The target is a DUF2007 domain-containing protein from Hyphomicrobiales, and the sequence here may be just one domain of it. The binder is a 119-residue nanobody, numbered sequentially along its chain rather than by an antibody scheme.

Target sequence: MEIIARVPDATLARSLIVALRAYGFHPEDAQDGGLPGITDPIFGRGVPIRVPEEEAEDCRVLAAELLKEMQAR

Starting nanobody: EVQLVESGGGLVQPGGSLRLSCAASGFKVRIYMMSWVRQAPGKGLEWVSYIIGRNAEINYADSVKGRFTISRDNSKNTLYLQMNSLRAEDTASYYCARNSVLTGDYDVWGQGTLVTVSS

Folding the sequences together gives this model.
């Protein structure tokens, strides 16, 4: 598994995962259930999105485009 | 530079077949949602078919189901439309287009290739 993106919150992470799966990628489920007031269990660096290594190159391209459009609103 | 180039159009008799090609550059067709859209002379755009992403989910307009087949060759970065049992109402300029990843709007277009179905 390889990290291909980090996103600022769990809702955005879940939306990205749903979109990536619609395009045929296999991201891990977003981590949730962290401590109160913490959005990333690794000290606020965002929610990591992981995919199999063989998907990583293509998935980075798609995730960047998706995040650009999701966050442009 | 992102570009789509269609080819394979021409004049064909009713009941005939044609295969359209759409060569892509600047991006990988296997990543994106790709569509065929057509425009009959003097008419608006009509969506024909799409293919999505890595697992190649496919759908067709009702008017072409069973007659047209969308496909792609990822090693050639090329999208295809196999058109069988052609009818006069299939006469149109056929465009391949890349869909915007979130909204599905068409963000890259080819120049189109004309298909004329006439006896």
């Amino acid at each position: 598994m390889e990290i291909i993106a980090r996103v600022p919150d769990a809702t955005l992470a879940r939306s990205l995962i749903v979109a990536l799966r619609a395009y045929g990628f296999h991201p891990e489920d977003a981590q949730d259930g962290g401590l109160p007031g913490i959005t990333d269990p690794i000290f606020g660096r965002g929610v990591p999105i992981r995919v199999p290594e063989e998907e990583a190159e293509d998935c980075r391209v798609l995730a960047a485009e998706l995040l650009k459009e999701m966050q442009a609103r | 530079e992102v570009q789509l180039v269609e080819s394979g159009g021409g004049l064909v008799q009713p009941g005939g077949s044609l295969r359209l090609s759409c060569a892509a550059s600047g991006f990988k067709v296997r990543i994106y949602m790709m569509s065929w859209v057509r425009q009959a002379p003097g008419k608006g755009l009509e969506w024909v078919s799409y293919i999505i992403g890595r697992n190649a989910e496919i759908n067709y307009a009702d008017s072409v189901k069973g007659r047209f087949t969308i496909s792609r060759d990822n090693s050639k970065n090329t999208l295809y439309l196999q058109m069988n049992s052609l009818r006069a109402e299939d006469t149109a300029s056929y465009y391949c287009a890349r869909n915007s990843v979130l909204t599905g709007d068409y963000d890259v277009w080819g120049q189109g290739t004309l298909v004329t179905v006439s006896s």

The site is mostly helical. It includes the target's Ala22 and Tyr23, the loop residues Gly24 and Phe25, and a stretch from Glu54 to Met70 that mixes acidic and hydrophobic side chains. The nanobody meets it with its three binding loops, CDR1, CDR2 and CDR3.

Every structure and outcome below is computed, and none has been measured. Each round edits the nanobody and compares the result with the current lead, which to begin with is the starting design.

## Round 1: R30K/G53A

Problem: Arg30 in CDR1 forms a salt bridge with the target's Asp58, while Gly53 in CDR2 only brushes the target's Tyr23. What happens with R30K/G53A?

Solution: The pair ranks far lower, and the prediction finds no reliable binding arrangement. Lysine keeps the charge but changes its reach, and alanine restricts a backbone that glycine leaves flexible. Either could be responsible.

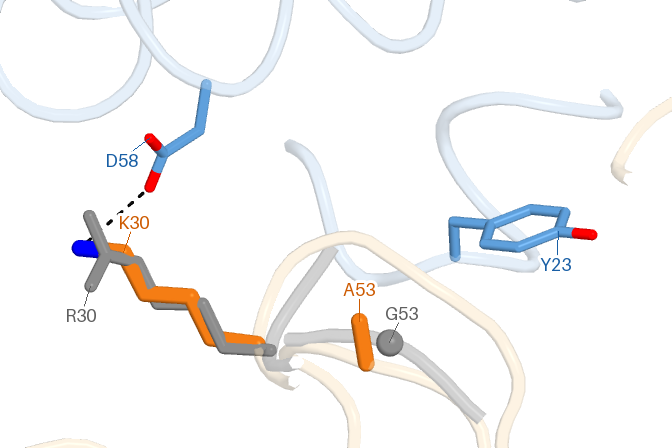
R30K/G53A near the target's Tyr23 and Asp58, with old side chains in gray, new ones in orange and target residues in blue. These views use one predicted model apiece and draw its polar contacts as dashes; a bond that most other predictions lack is treated as absent in the text.

## Round 2: L102F

Problem: Leu102 in CDR3 rests against the target's Glu69 and Met70 and makes a backbone hydrogen bond to Glu69. How does an aromatic ring fare here, in L102F?

Solution: It is predicted to bind worse. Phe102 still meets Glu69 and Met70 and also reaches the target's Arg73, but the hydrogen bond is gone. The ring may gain that reach by pulling the backbone out of position.

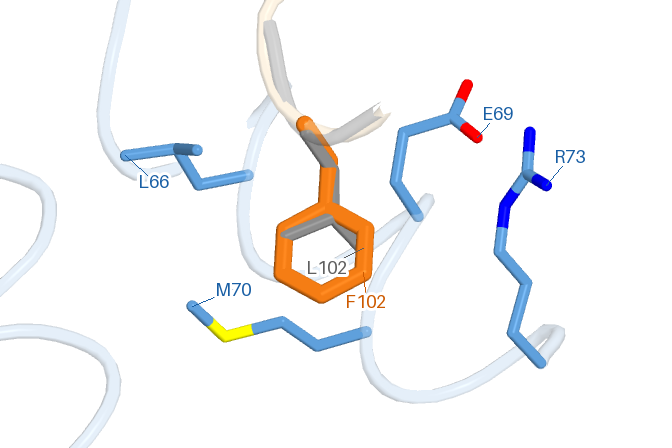
L102F with the target's Leu66, Glu69, Met70 and Arg73.

## Round 3: V101I

Problem: Val101 in CDR3 nestles against the target's Leu62, Glu65 and Leu66, and its backbone hydrogen-bonds to the target's Tyr23. What does one more carbon do, in V101I?

Solution: The predicted loss is large, with no trustworthy placement of the nanobody. Valine probably fills this space already, so even a similar side chain could crowd it.

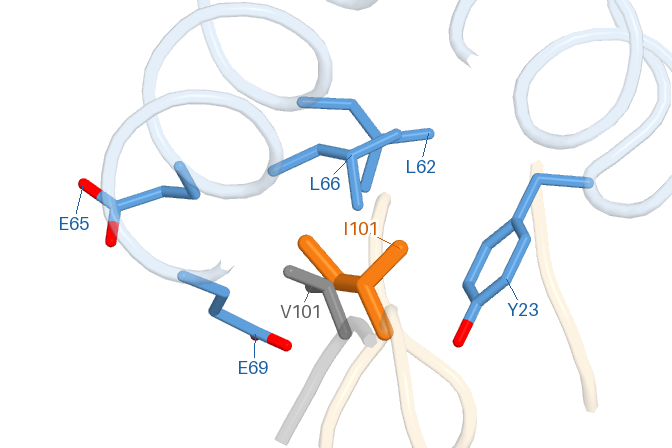
V101I among the target's Tyr23, Leu62, Glu65, Leu66 and Glu69.

## Round 4: R54T/L102A

Problem: Arg54 in CDR2 makes a backbone-to-backbone hydrogen bond with the target's Tyr23 and lies against its Gly24, Phe25 and Glu55. Leu102 contacts the target's Glu69 and Met70. What comes of shortening both with R54T/L102A?

Solution: This design comes out far behind in the prediction and has no dependable docked structure. Both edits remove contact surface, a plausible cause, though their effects cannot be separated.

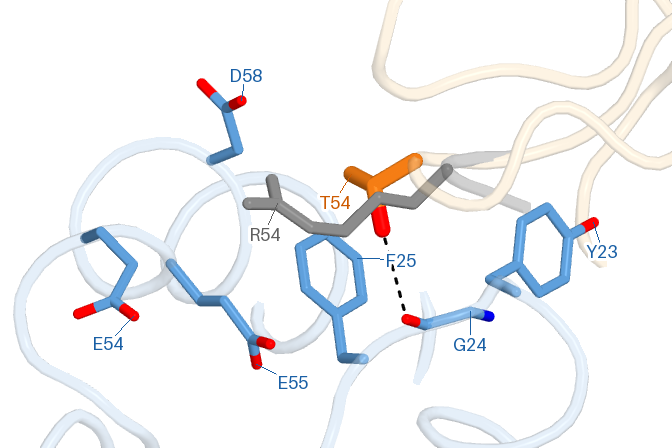
R54T with the target's Tyr23, Gly24, Phe25, Glu54, Glu55 and Asp58.

## Round 5: V101F

Problem: V101F puts a flat ring where valine meets the target's Tyr23, Leu62, Glu65 and Leu66. How does that shape compare?

Solution: It is a far poorer predicted binder, again without a convincing complex. Isoleucine and phenylalanine are both hydrophobic and both larger than valine, which points to size as the limit.

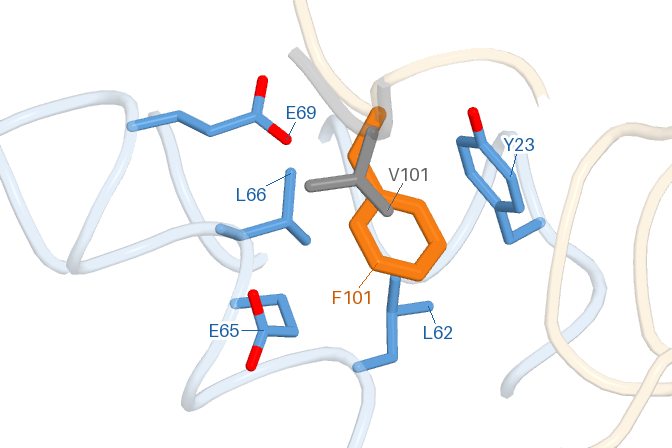
V101F among the target's Tyr23, Leu62, Glu65, Leu66 and Glu69.

## Round 6: R54S

Problem: Arg54 bonds to the target's Tyr23 through its backbone and covers Gly24, Phe25 and Glu55. What does R54S do on its own?

Solution: It ranks far lower, and the modelled position of the nanobody becomes uncertain. Serine has the same backbone atoms to offer, so the side chain evidently matters. Arginine likely supplies both a long packing surface and a positive charge beside the acidic Glu55.

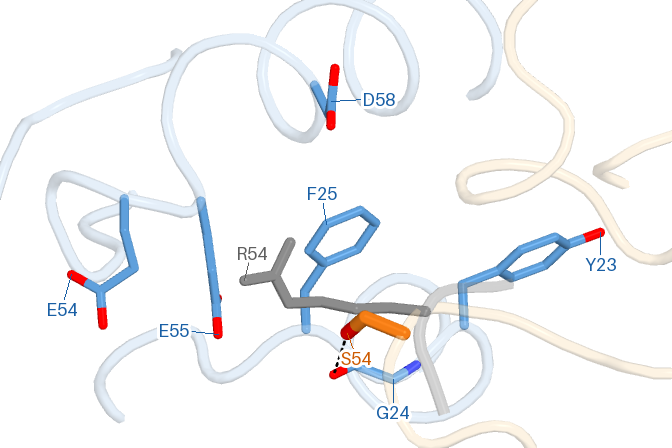
R54S with the target's Tyr23, Gly24, Phe25, Glu54, Glu55 and Asp58.

## Round 7: M33F/R54M

Problem: Met33 in CDR1 grazes the target's Tyr23, and Arg54 spans the target's Tyr23 to Phe25 and Glu55. How does M33F/R54M do, with a ring at one position and a long neutral chain at the other?

Solution: It is predicted to bind far worse, with no reliable arrangement to inspect. Length without charge may not be enough at position 54, but the new ring could also be at fault.

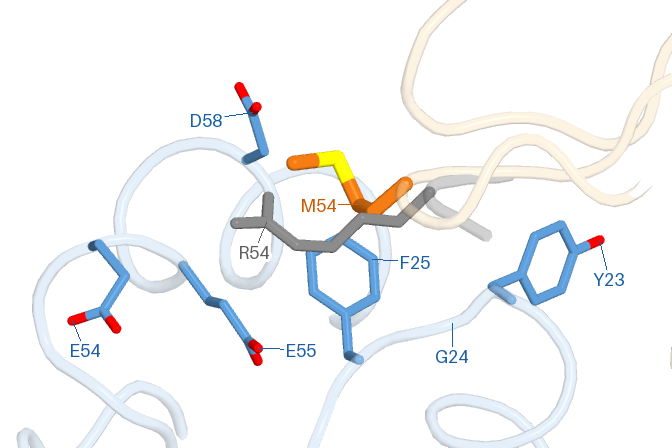
R54M with the target's Tyr23, Gly24, Phe25, Glu54, Glu55 and Asp58.

## Round 8: R30Q

Problem: R30Q replaces the arginine that forms a salt bridge with the target's Asp58. What does a neutral amide do in its place?

Solution: It brings a predicted gain, and the design becomes the current lead. Gln30 hydrogen-bonds to Asp58, so the contact survives without the charge. The contacts do not show why this is preferred, although the nanobody's nearby Lys28 already pairs with Asp58 and may make another positive charge unnecessary.

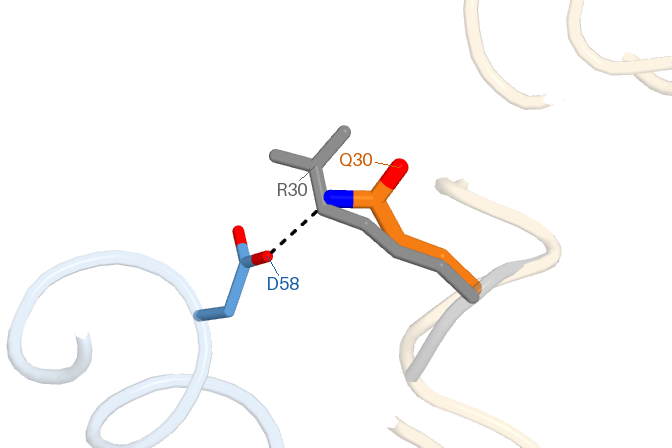
R30Q beside the target's Asp58.

## Round 9: D107A

Problem: Asp107 in CDR3 makes no lasting contact with the target. Does D107A make a difference?

Solution: The design ranks higher and takes over as the current lead, carrying R30Q/D107A. Ala107 makes no lasting contact either, and Gln30's hydrogen bond to the target's Asp58 drops out, so contacts do not explain the gain. Removing a negative charge may suit this acidic site, or it may change how CDR3 settles.

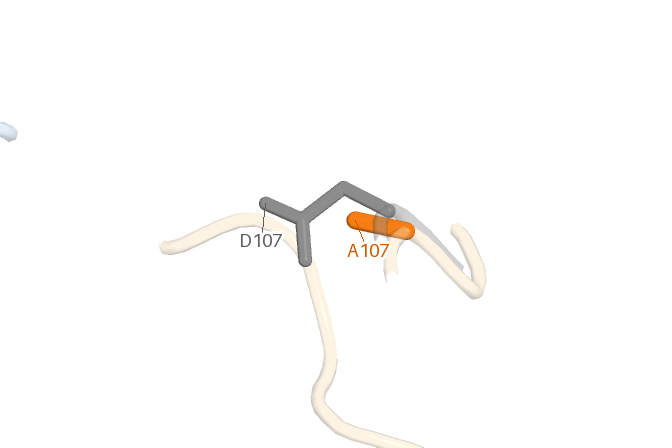
D107A, with no target residue close enough to be drawn.

## Round 10: G53D/L102N

Problem: Gly53 lightly touches the target's Tyr23, and Leu102 lies against the target's Glu69 and Met70. What happens when G53D/L102N makes both polar?

Solution: The result is a large predicted loss. Asp53 finds no stable partner, while Asn102 hydrogen-bonds to Glu69 but leaves Met70. The nanobody's Gln30 and Asn55 gain hydrogen bonds to the target's Asp58 and Ala22 backbone, respectively, yet Arg54 loses its backbone bond to Tyr23. A displaced CDR2 or weaker hydrophobic packing could each outweigh the new bonds.

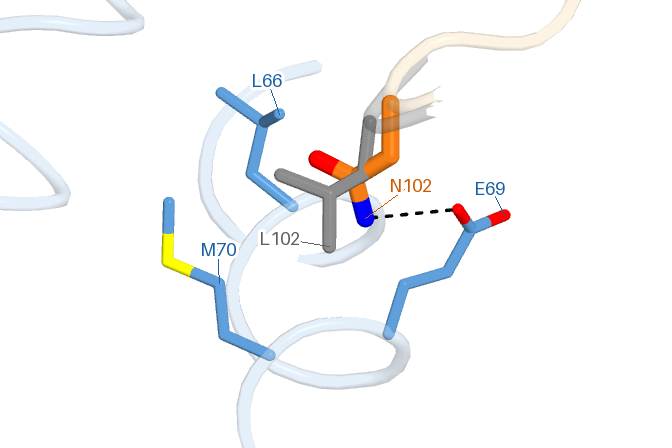
L102N with the target's Leu66, Glu69 and Met70.

## Round 11: S100L

Problem: Ser100 in CDR3 only skims the target's Tyr23 and Glu69. How does the bulkier S100L fare?

Solution: It falls far behind in the prediction. Leu100 does press against Glu69, but Arg54 loses the salt bridge it makes with the target's Glu55 in the current lead. Extra bulk may shift the nanobody enough to disturb a different loop.

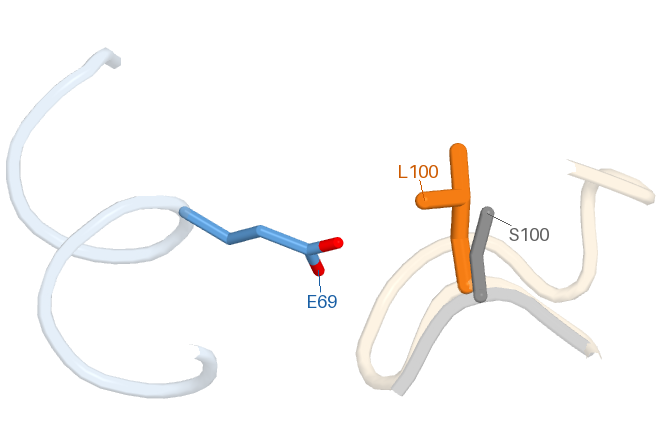
S100L beside the target's Glu69.

## Round 12: I52F/R98K

Problem: Ile52 in CDR2 leans on the target's Tyr23, and Arg98 in CDR3 has only slight contact with the target's Glu65. What does I52F/R98K change?

Solution: This is a better predicted binder, and both edits join the current lead. Phe52 covers the target's Ala22 as well as Tyr23, and Lys98 forms a salt bridge with Glu65.

In CDR1, Gln30 regains its bond to the target's Asp58, and Tyr32 settles against the target's Leu62. In CDR2, Arg54 gives up its Glu55 salt bridge and Asn55 leaves the target's Gly24. The interface seems to readjust broadly, and this round alone cannot credit either edit.

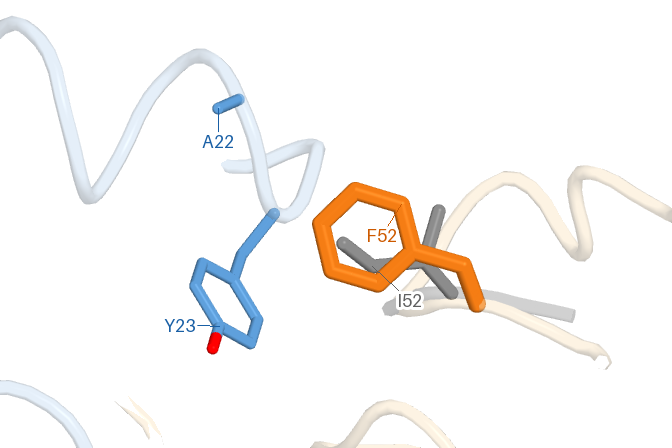
I52F with the target's Ala22 and Tyr23.

## Round 13: F52K

Problem: Phe52 now lies against the target's Ala22 and Tyr23. What happens when F52K swaps the ring for a flexible, charged chain?

Solution: It ranks about level, and the current lead stays. Lys52 keeps the Tyr23 contact but not the one with Ala22, while the nanobody's Asn55 returns to the target's Gly24. Lysine's hydrocarbon stem may stand in for the ring, so an aromatic side chain appears optional.

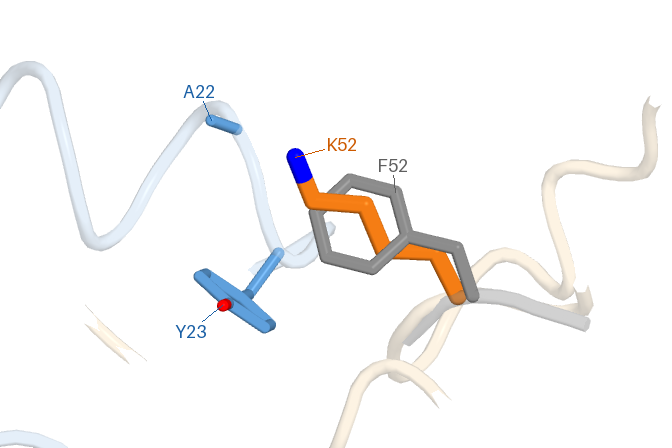
F52K with the target's Ala22 and Tyr23.

## Round 14: F52W

Problem: F52W enlarges the ring that meets the target's Ala22 and Tyr23. How does the prediction respond?

Solution: Predicted binding is essentially unchanged, so Phe52 remains. Trp52 touches the same residues, while the nanobody's Tyr32 loses contact with the target's Leu62. Position 52 seems roomy enough for quite different side chains that can reach Tyr23.

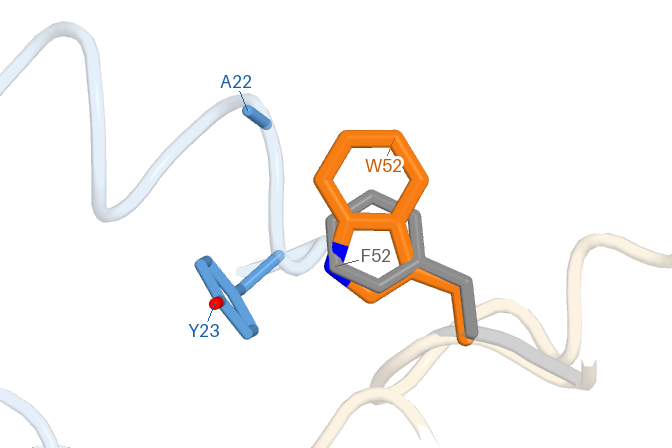
F52W with the target's Ala22 and Tyr23.

## Round 15: R54D/S100R

Problem: Arg54 contacts the target's Tyr23, Gly24, Phe25 and Glu55, while Ser100 just reaches the target's Tyr23 and Glu69. What does R54D/S100R do by reversing one charge and adding another?

Solution: It is predicted to bind much worse. Asp54 keeps the backbone bond to Tyr23 and the Gly24 contact but loses Phe25 and Glu55. Arg100 lies against Glu69 without a salt bridge, and the nanobody's Tyr32 leaves the target's Leu62. An acid near Glu55 and bulk at position 100 are both plausible causes.

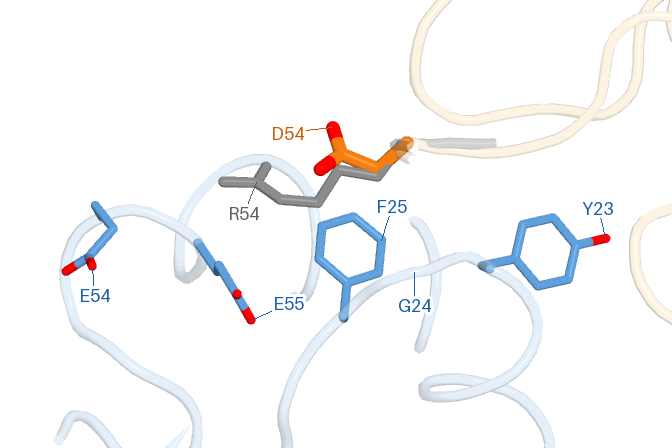
R54D with the target's Tyr23, Gly24, Phe25, Glu54 and Glu55.

## Round 16: K98R

Problem: Lys98 forms a salt bridge with the target's Glu65. What happens when K98R restores the original arginine?

Solution: The two designs come out about even in the prediction, and Lys98 stays. Arg98 now makes the same salt bridge, though the nanobody's Tyr32 slips off the target's Leu62. Either positive residue seems to serve, which suggests that I52F supplied most of the gain in round 12.

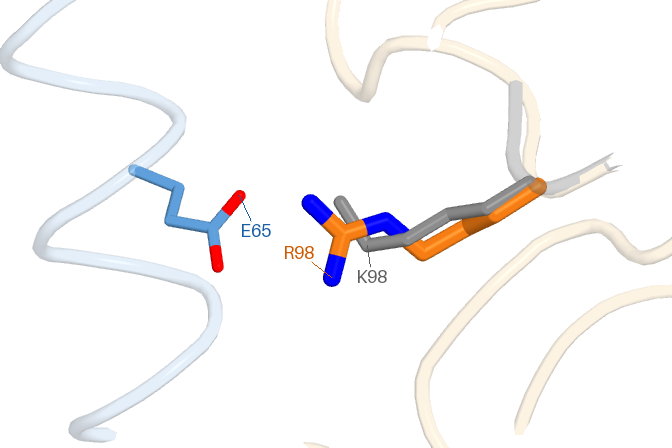
K98R beside the target's Glu65.

## Round 17: S100G

Problem: Ser100 has only glancing contact with the target's Tyr23 and Glu69. What does removing its side chain do, in S100G?

Solution: There is no clear predicted gain or loss, and the current lead is kept. Gly100 still grazes Tyr23, while Leu102 loses its backbone hydrogen bond to Glu69. Given the results with leucine and arginine, small size probably matters more here than serine's hydroxyl.

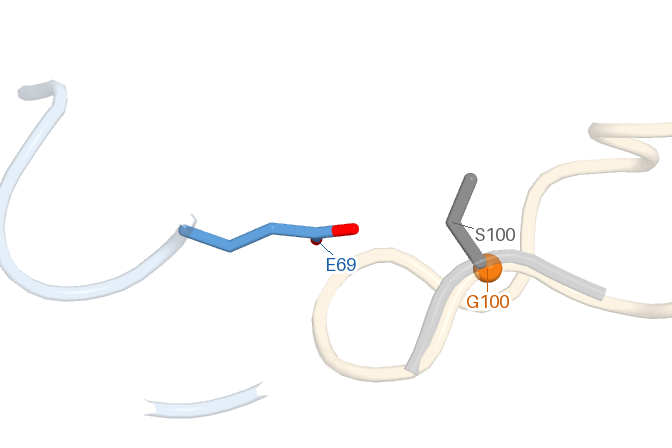
S100G beside the target's Glu69.

## Round 18: M33I/R54H

Problem: Met33 makes slight contact with the target's Tyr23, and Arg54 bonds to that residue's backbone while lying along the target's Gly24, Phe25 and Glu55. How does M33I/R54H compare?

Solution: It ranks far lower. Ile33 sits more firmly against Tyr23, and His54 keeps the backbone bond and the Gly24 and Phe25 contacts but misses Glu55. The nanobody's Asn55 picks up Gly24, and its Tyr32 leaves the target's Leu62. A shorter, mostly neutral side chain at position 54 is a likely cause, though M33I may contribute.

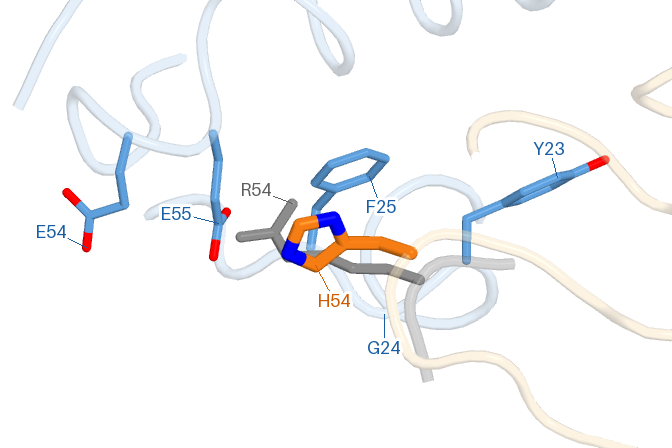
R54H with the target's Tyr23, Gly24, Phe25, Glu54 and Glu55.

## What this target wants

The best design is the one from round 12, carrying R30Q/I52F/R98K/D107A. It ranks far higher than the start, and its interface is predicted with confidence.

Final nanobody: EVQLVESGGGLVQPGGSLRLSCAASGFKVQIYMMSWVRQAPGKGLEWVSYIFGRNAEINYADSVKGRFTISRDNSKNTLYLQMNSLRAEDTASYYCAKNSVLTGDYAVWGQGTLVTVSS

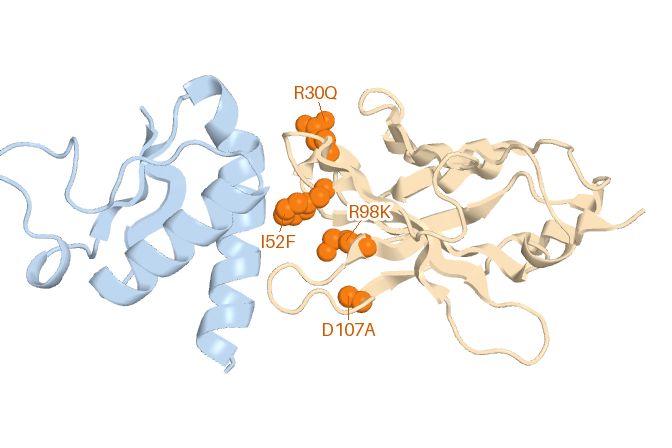
The whole final complex, with the target in pale blue, the nanobody in pale orange and the side chains that differ from the start as orange spheres.

The predictions favor keeping Arg54, Val101 and Leu102 in the nanobody. Position 54 appears to need a long, positive side chain that covers the target's Gly24 and Phe25 and reaches Glu55. Every design that replaces it ranks far lower, although only serine is tested alone. Position 101 suits a compact hydrophobic residue against the target's Leu62 and Leu66, with backbone bonds to Tyr23 and Glu69. At 102, leucine combines Met70 packing with a backbone bond to Glu69.

Around that core, the predictions favor glutamine at 30 for the target's Asp58 and alanine over aspartate at 107. They accept lysine or arginine at 98 for the target's Glu65, and phenylalanine, tryptophan or lysine at 52 for its Tyr23. The nanobody's Lys28, Ile31 and Tyr32 are never edited but add modelled contacts: Lys28 pairs with the target's Glu57 and Asp58, Ile31 lies against Asp58, Val61 and Leu62, and Tyr32 meets Leu62 and Glu65.

The changes to avoid, by these predictions, are replacing Arg54 and enlarging positions 100, 101 or 102. Gly53 is also safest left alone, though the evidence there comes only from paired edits.